Student: The target is the crossover junction endodeoxyribonuclease RusA from Lactobacillaceae, or possibly one domain of it: MKLVFEIEPVEQARPRATRMGRGIRLYDPKKVSVYKKQLAMMCKFQYKQAPLTGPLKVELNFFRHVQSSLSKKERALRLSGSHRPVVKPDTDNYIKSTLDGLNGLLWEDDNQIVDLVAHKYYSDNPRVEIEVTQLNELHN

The starting design is a 75-residue minibinder: DFVDELDPEEFQYFMASLYKALAVLAEKLGRPELAEEYRRSAARGRNKRSDLDRAAESYIRLLEEEAEAEEEAEQ

This is the structural model for those sequences.
Amino acid sequence: MKLVFEIEPVEQARPRATRMGRGIRLYDPKKVSVYKKQLAMMCKFQYKQAPLTGPLKVELNFFRHVQSSLSKKERALRLSGSHRPVVKPDTDNYIKSTLDGLNGLLWEDDNQIVDLVAHKYYSDNPRVEIEVTQLNELHN
Amino acid sequence: DFVDELDPEEFQYFMASLYKALAVLAEKLGRPELAEEYRRSAARGRNKRSDLDRAAESYIRLLEEEAEAEEEAEQ
């Protein structure tokens, strides 16, 4: 099963802290909070079934925008995939925010993901592509 | 819904992202004038809750149209 979300990926960032009563409450910065909510909305519109259960294989493809101040040659190399992003955000932080945004929607919990592959690319169409395969449910 | 928890700045970010997604779908469906209109909406930043309801309905409709177009192309 393949889903495509037409939204530029946003990394998981350090939670912010605020005082609430006598305790400390952690919360996401605005940008990643909005990203997770946008993913949730898009997922609900595209996947109208119960969250997947059991062991999953997941492939994530992250497409970030190409910088505007590049030579034509460098731009072409990025769009073709010959030059991939070797800059922040880190791929693992794209993974964290994206998996968190889909918990309880596409899958019950991302702890179900037993096989995970992720790729980072440039594109003129920033987006997140997710491929999910349900694996055989084996008894322990 | 989960959008009810957005402050005004977050709401405008959310709306801009939704309009950009609508523009991409409109381009895929061969509607460049509609796509341009969505891109202008993404840049405005003065959206109301009623704008969200309309944009969400349009998003669902364009997704359904894209699925129908893909089915016809496979025939």
């Amino acid at each position: 099963m393949k889903l495509v979300f037409e939204i530029e990926p946003v990394e998981q960032a350090r939670p912010r802290a605020t005082r609430m009563g006598r305790g400390i409450r952690l919360y996401d910065p605005k940008k990643v909070s909005v990203y997770k909510k946008q993913l949730a909305m898009m997922c609900k519109f595209q996947y109208k079934q119960a969250p997947l259960t059991g062991p999953l294989k997941v492939e994530l493809n992250f497409f970030r925008h190409v910088q505007s101040s590049l030579s034509k040659k460098e731009r072409a190399l990025r769009l073709s995939g010959s030059h991939r992003p070797v800059v922040k955000p880190d791929t693992d932080n794209y993974i964290k925010s994206t998996l968190d945004g889909l918990n309880g929607l596409l899958w019950e919990d991302d702890n179900q993901i037993v096989d995970l592959v992720a790729h980072k690319y440039y594109s003129d169409n920033p987006r997140v592509e997710i491929e999910v395969t349900q694996l055989n449910e084996l008894h322990n | 819904d989960f959008v009810d928890e957005l402050d005004p700045e977050e709401f405008q970010y959310f709306m801009a992202s939704l309009y950009k997604a609508l523009a991409v779908l409109a381009e895929k469906l061969g509607r460049p004038e509609l796509a341009e209109e969505y891109r202008r909406s993404a840049a405005r930043g003065r959206n109301k809750r009623s704008d969200l309801d309309r944009a969400a309905e349009s998003y669902i409709r364009l997704l359904e149209e894209e699925a129908e177009a893909e089915e016809e192309a496979e025939q």

Where do they meet?

Tutor: Mostly along a target helix running from Lys30 to Gln46. The binder's opening loop and first helix cover target Lys30, Val34, Lys37, Gln38, Ala40, Met41 and Lys44, and also reach Glu6 in a target loop. Its third helix lies against target Met42, Phe45 and Gln46. All the structures and binding outcomes we discuss are computed, and none comes from an experiment.

Student: Does p.Leu25Ile in the binder hurt or help binding?

Tutor: Neither, by prediction. Leu25, in the first helix, has no stable contact with the target, and isoleucine only grazes target Glu6. Trading one greasy side chain for its isomer seems to matter little here, so the start remains our working design.

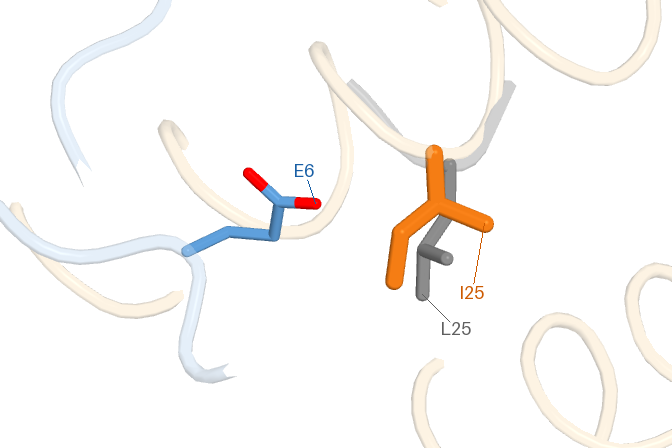
The p.Leu25Ile swap beside target Glu6, with the old side chain gray, the new one orange and target residues blue. Each close-up shows one of several predicted models, with close polar atoms joined by dashes; only those that persist from model to model count as bonds in the text.

Student: I'm thinking about p.Ser17Leu. Is it worth it?

Tutor: Probably, yes. A large gain in binding is predicted. Both side chains rest against target Gln38 from the first helix, and binder Ala21 now meets target Glu6. Leucine likely buries more surface than the small, polar serine, and it also favors a helix. This variant becomes the working design.

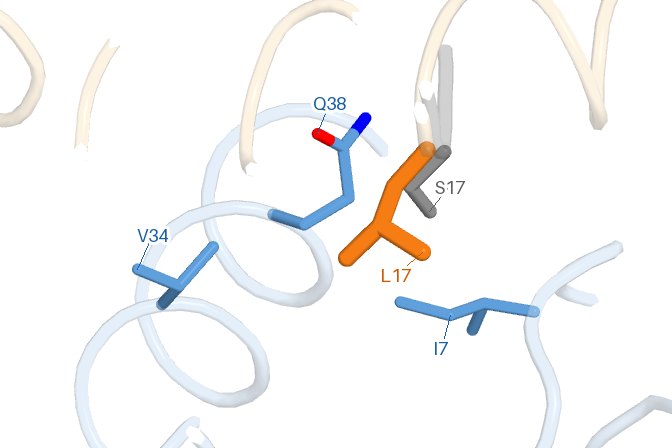
The p.Ser17Leu swap with target Ile7, Val34 and Gln38.

Student: How would you describe the impact of p.Tyr13Asn on binding?

Tutor: Negative, most likely. Tyr13, in the first helix, lies against target Lys31 and Val34, whereas asparagine just brushes target Gln38. The binder shifts: its Phe14 trades target Val34 and Lys37 for Met42 and Phe45, its Leu17 reaches target Ile7, and its Leu18 leaves target Met41. A short polar group probably cannot replace the ring's nonpolar cover.

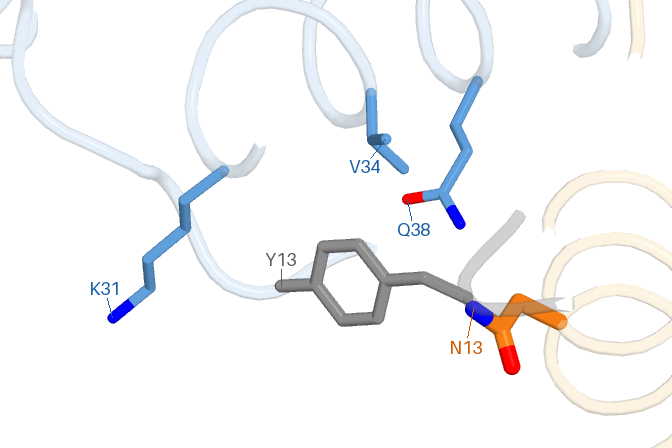
The p.Tyr13Asn swap with target Lys31, Val34 and Gln38.

Student: Does p.Ala56Tyr help or hurt?

Tutor: Neither is expected. Ala56, in the third helix, touches target Phe45, and tyrosine adds target Met41. Meanwhile binder Leu18 loses that same methionine, and binder Phe2 loses target Lys44. The gain and losses may cancel, and alanine stays.

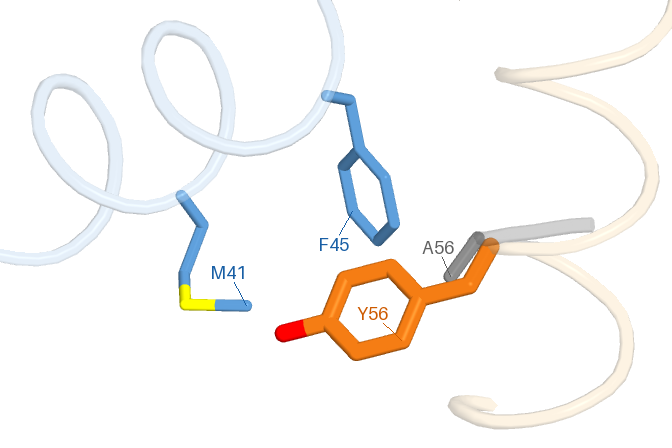
The p.Ala56Tyr swap with target Met41 and Phe45.

Student: Would p.Phe14Asp be worth making?

Tutor: Probably not; binding is predicted to fall sharply. From the first helix, Phe14 nestles among target Val34, Lys37, Gln38 and Met41. With aspartate, the binder has no reliable modelled placement. The swap presumably removes a central hydrophobic anchor and leaves a charge that is costly to bury.

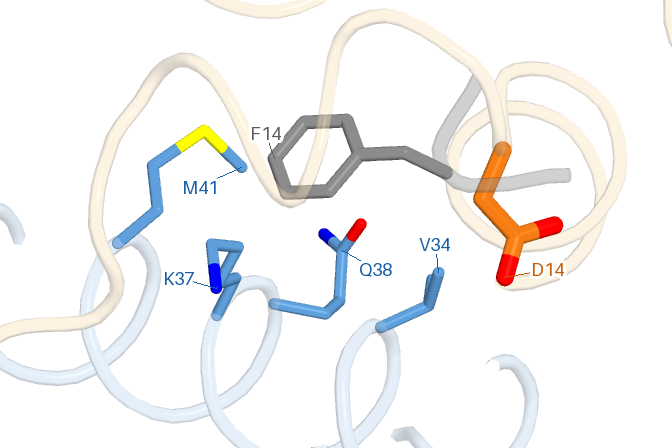
The p.Phe14Asp variant laid onto the working design's pose, with target Val34, Lys37, Gln38 and Met41.

Student: What impact does p.Ala21Lys have?

Tutor: Strongly negative, most likely. Ala21, in the first helix, sits against target Glu6. Lysine could in principle pair with that acid, but the prediction settles on no trustworthy arrangement. A long, charged side chain may not fit where a methyl group does.

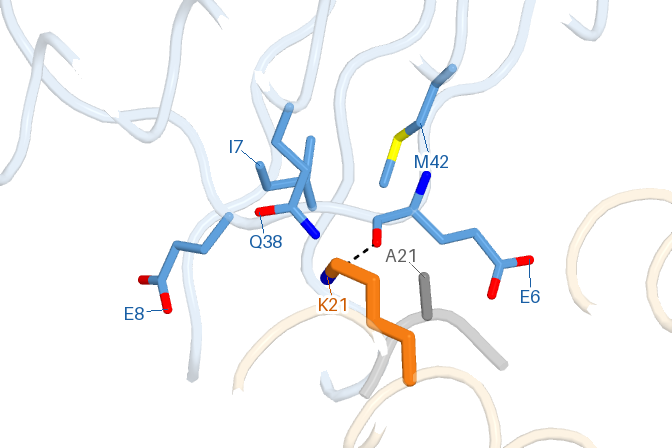
The p.Ala21Lys swap with target Glu6, Ile7, Glu8, Gln38 and Met42.

Student: At the same position, does p.Ala21Gln hurt or help?

Tutor: It is predicted to hurt. Glutamine gives up target Glu6, hydrogen bonds to target Gln38 and leans on target Met42. The backbone of binder Phe14 also gains a hydrogen bond to that Gln38. The new contacts perhaps fail to repay the cost of crowding in an amide and stripping away its water.

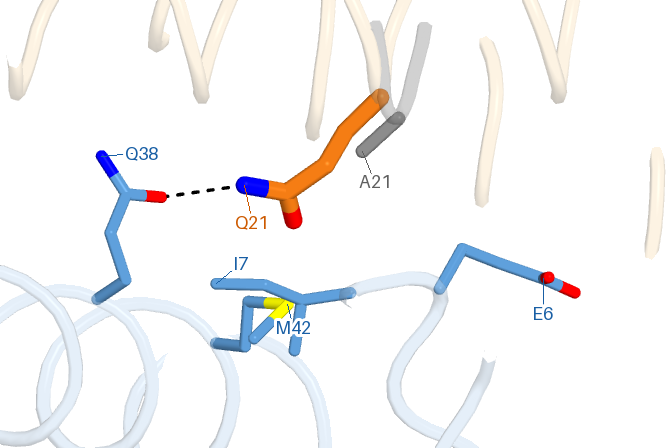
The p.Ala21Gln swap with target Glu6, Ile7, Gln38 and Met42.

Student: Is p.Tyr59Ile worthwhile?

Tutor: Probably not; a large loss of binding is expected. Tyr59, in the third helix, presses against target Met42 and Phe45 and hydrogen bonds to target Gln46. The isoleucine variant cannot be placed with confidence. Although hydrophobic, isoleucine lacks the ring, the reach and the hydroxyl, any of which could matter.

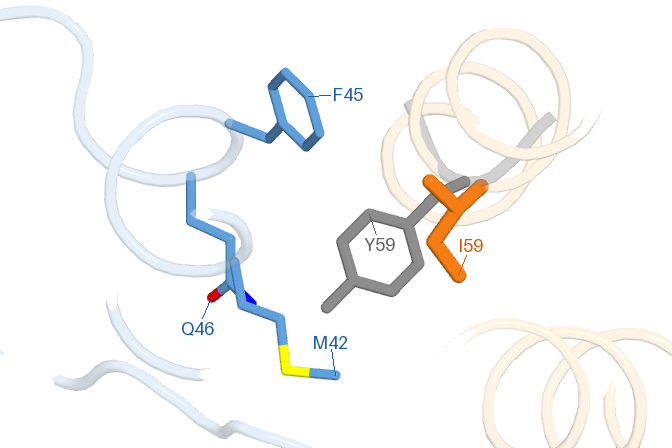
The p.Tyr59Ile variant laid onto the working design's pose, with target Met42, Phe45 and Gln46.

Student: How would you rate the effect of p.Ser41Leu?

Tutor: Negligible, most likely. Binder position 41 lies in the second helix, where neither side chain keeps contact with the target. Binder Tyr59 loses its hydrogen bond to target Gln46, which suggests that this bond alone is not decisive. Serine stays.

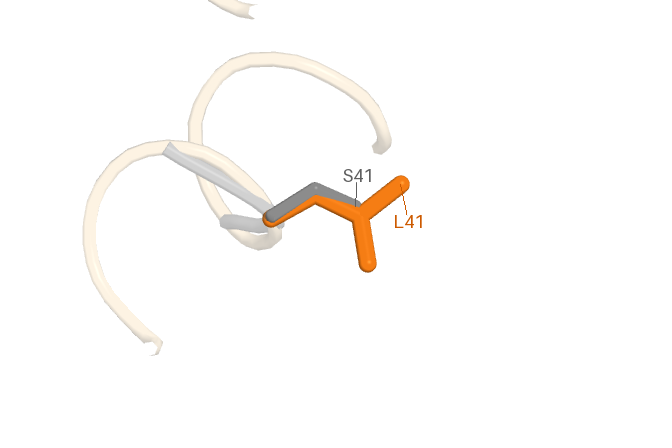
The p.Ser41Leu swap, with no target residue near enough to draw.

Student: Tell me whether p.Ala21Arg helps or hurts.

Tutor: It hurts badly, according to the prediction. Alanine's contact with target Glu6 gives way to a complex too uncertain to interpret. As with lysine, a complementary charge nearby seems unable to make up for the bulk.

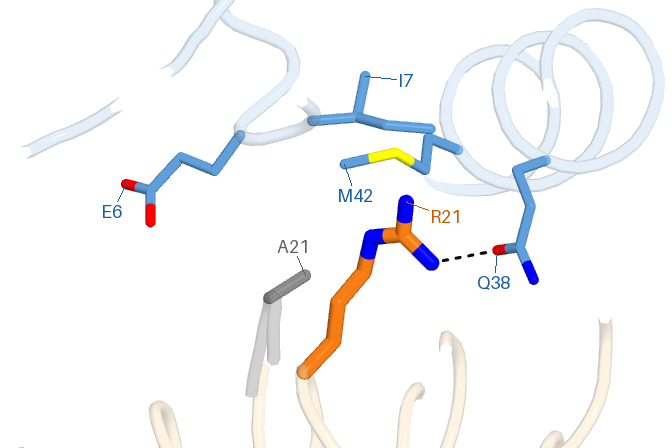
The p.Ala21Arg swap with target Glu6, Ile7, Gln38 and Met42.

Student: What about p.Leu17Lys? Worth it?

Tutor: Probably not; computed binding drops steeply. Leucine rests on target Gln38, while lysine only skims that residue and target Ile7. Binder Asp7 also loses its salt bridge to target Lys30, and binder Tyr59 its hydrogen bond to target Gln46. Taken with serine, this suggests that the position needs nonpolar bulk, and that length alone won't do.

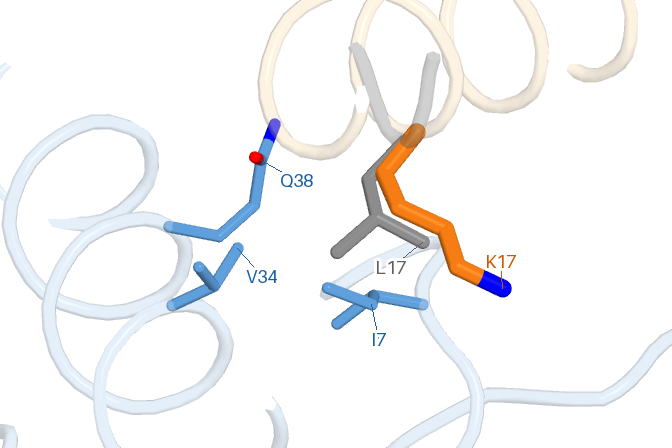
The p.Leu17Lys swap with target Ile7, Val34 and Gln38.

Student: How would you describe the effect of p.Phe2Met?

Tutor: Negative, most likely. In the working design, Phe2 reaches from the opening loop to target Ala40 and Lys44. Methionine keeps both and adds target Met41, so the contacts don't explain the loss. Its more flexible chain may cost more to hold still.

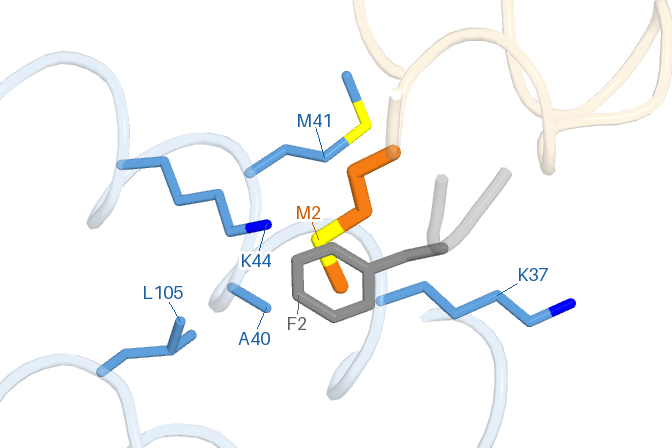
The p.Phe2Met swap with target Lys37, Ala40, Met41, Lys44 and Leu105.

Student: Does p.Glu10Val hurt binding or help it?

Tutor: It is expected to hurt a great deal. Glu10, early in the first helix, lies along target Lys30 and Val34, and with valine no dependable binding mode emerges. Glutamate may suit this spot by offering carbon atoms for packing and a negative tip near the lysine. Valine is also a poorer helix former.

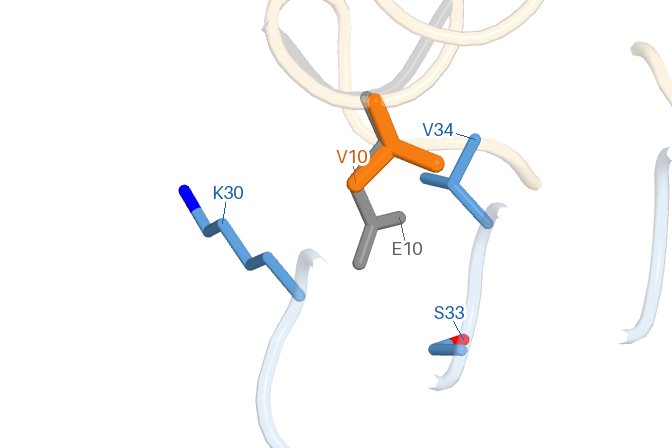
The p.Glu10Val variant laid onto the working design's pose, with target Lys30, Ser33 and Val34.

Student: Is there a case for p.Ala21Asn?

Tutor: Probably not; predicted binding is far weaker. Where alanine simply touches target Glu6, asparagine hydrogen bonds to its backbone and meets target Met42. Binder Leu63 also picks up target Phe45. Again, a larger polar group seems poorly accommodated, though size cannot be everything, since the longer glutamine costs less.

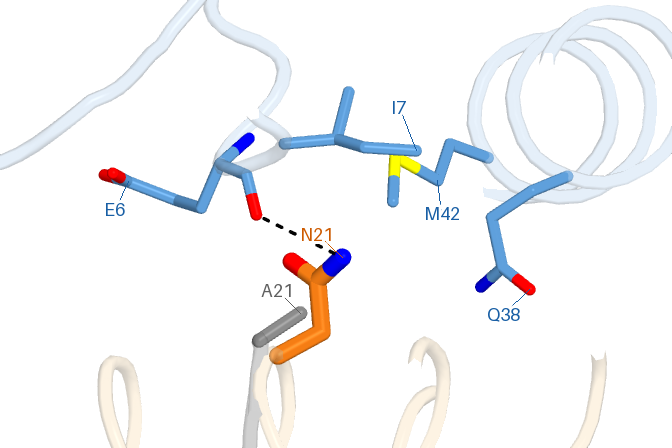
The p.Ala21Asn swap with target Glu6, Ile7, Gln38 and Met42.

Student: And the impact of p.Glu10Phe?

Tutor: Very negative, most likely. Glutamate's fit against target Lys30 and Val34 is replaced by no convincing pose. Both a small and a large hydrophobe fare poorly here, which points toward a need for glutamate's charge or its slender shape.

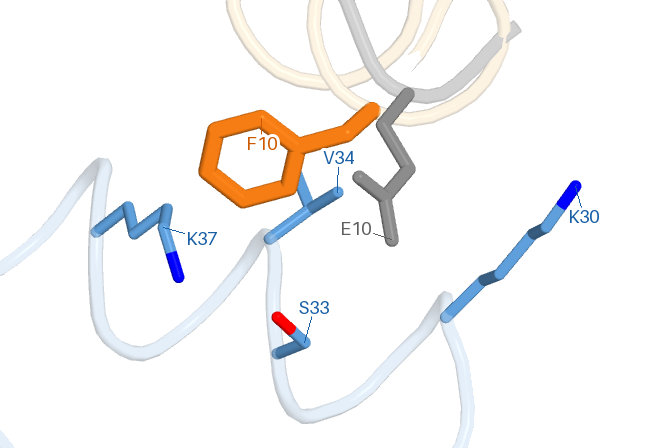
The p.Glu10Phe variant laid onto the working design's pose, with target Lys30, Ser33, Val34 and Lys37.

Student: Does p.Tyr13Leu help or hurt?

Tutor: It is predicted to help. Leucine keeps the contact with target Val34 and lets go of target Lys31, so the contacts alone don't explain the gain. Given the asparagine result, nonpolar cover for that valine seems to be what counts, and leucine may supply it while supporting the helix better. The working design now carries Leu13 alongside Leu17.

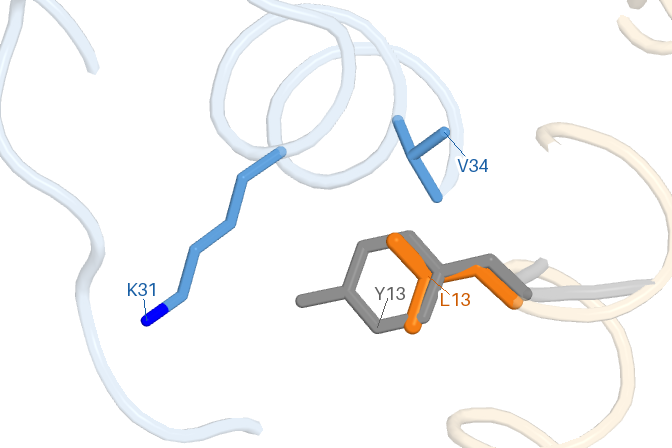
The p.Tyr13Leu swap with target Lys31 and Val34.

Student: I'm considering p.Leu52Tyr. Is it worth it?

Tutor: Probably, yes. A gain in binding is predicted. Leu52, in the third helix, makes no lasting contact with the target, while tyrosine lightly touches target Met41 and Phe45. Binder Tyr59 now reaches that methionine too, and binder Leu63 that phenylalanine. The benefit may come from the whole helix seating better. Tyr52 joins the working design.

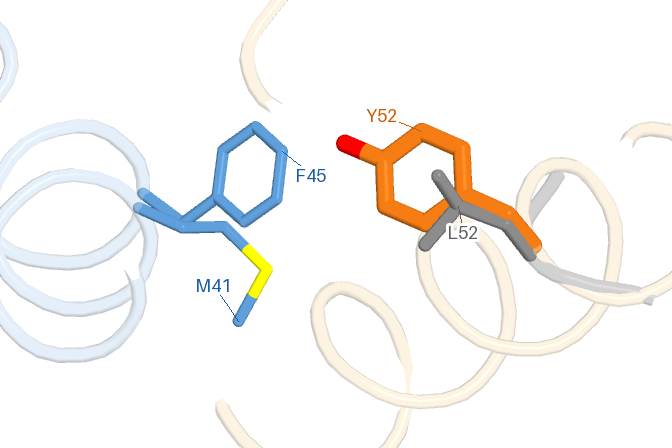
The p.Leu52Tyr swap with target Met41 and Phe45.

Student: How does p.Leu63Gly affect binding?

Tutor: Negatively, most likely. Leu63, further along the third helix, covers target Phe45 and Gln46, and glycine holds on to neither. Losing the side chain probably exposes the edge of that patch, and glycine may loosen the helix as well.

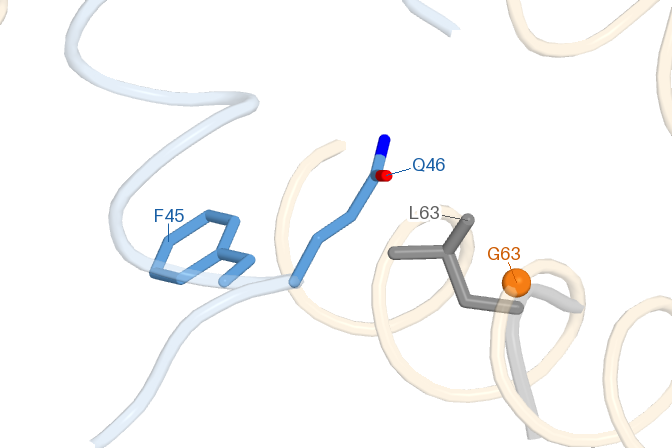
The p.Leu63Gly swap with target Phe45 and Gln46.

Student: Would p.Phe2Ile hurt or help?

Tutor: Neither, as modelled. Isoleucine keeps phenylalanine's contacts with target Ala40, Met41 and Lys44 and adds target Lys37, while binder Tyr59 loses target Met41. A ring appears dispensable here, and isoleucine's stiffness may be why it avoids methionine's penalty. Phe2 stays.

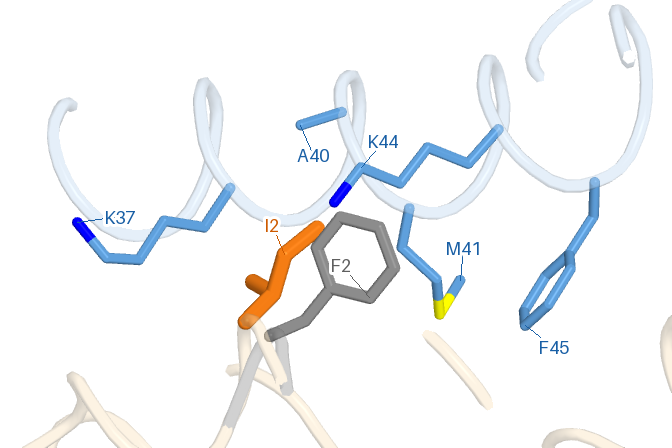
The p.Phe2Ile swap with target Lys37, Ala40, Met41, Lys44 and Phe45.

Student: Which design comes out best overall?

Tutor: The one combining p.Ser17Leu, p.Tyr13Leu and p.Leu52Tyr. It is predicted to bind far better than the start, with a confidently modelled interface. Its sequence is: DFVDELDPEEFQLFMALLYKALAVLAEKLGRPELAEEYRRSAARGRNKRSDYDRAAESYIRLLEEEAEAEEEAEQ

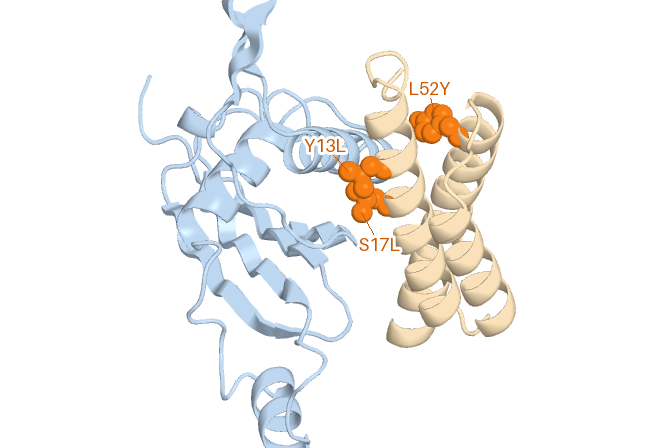
The whole final complex, with the target pale blue, the binder pale orange and the side chains that differ from the start as orange spheres.

Student: So what does this target want from a binder?

Tutor: The predictions favor a nonpolar face along the target helix. On the binder's first helix, that means Phe14 at the center, among target Val34, Lys37, Gln38 and Met41, flanked by leucines at 13 and 17. On the third, it means Tyr59 and Leu63 around target Phe45, with tyrosine at the fringe at 52. Binder position 2 does about equally well with phenylalanine or isoleucine, and less well with methionine.

They also favor keeping glutamate at binder position 10, near target Lys30, and the small alanine at 21. Salt bridges line the rim, from binder Asp7 and Glu9 to target Lys30, binder Glu5 to target Lys37, and binder Lys28 to target Glu6, though no swap tests them directly.

They argue against charge at binder positions 14 and 17, a short polar residue at 13, hydrophobes at 10, and trimming the side chains at 59 or 63. At 21, they disfavor larger polar or charged residues, even those that make a new hydrogen bond.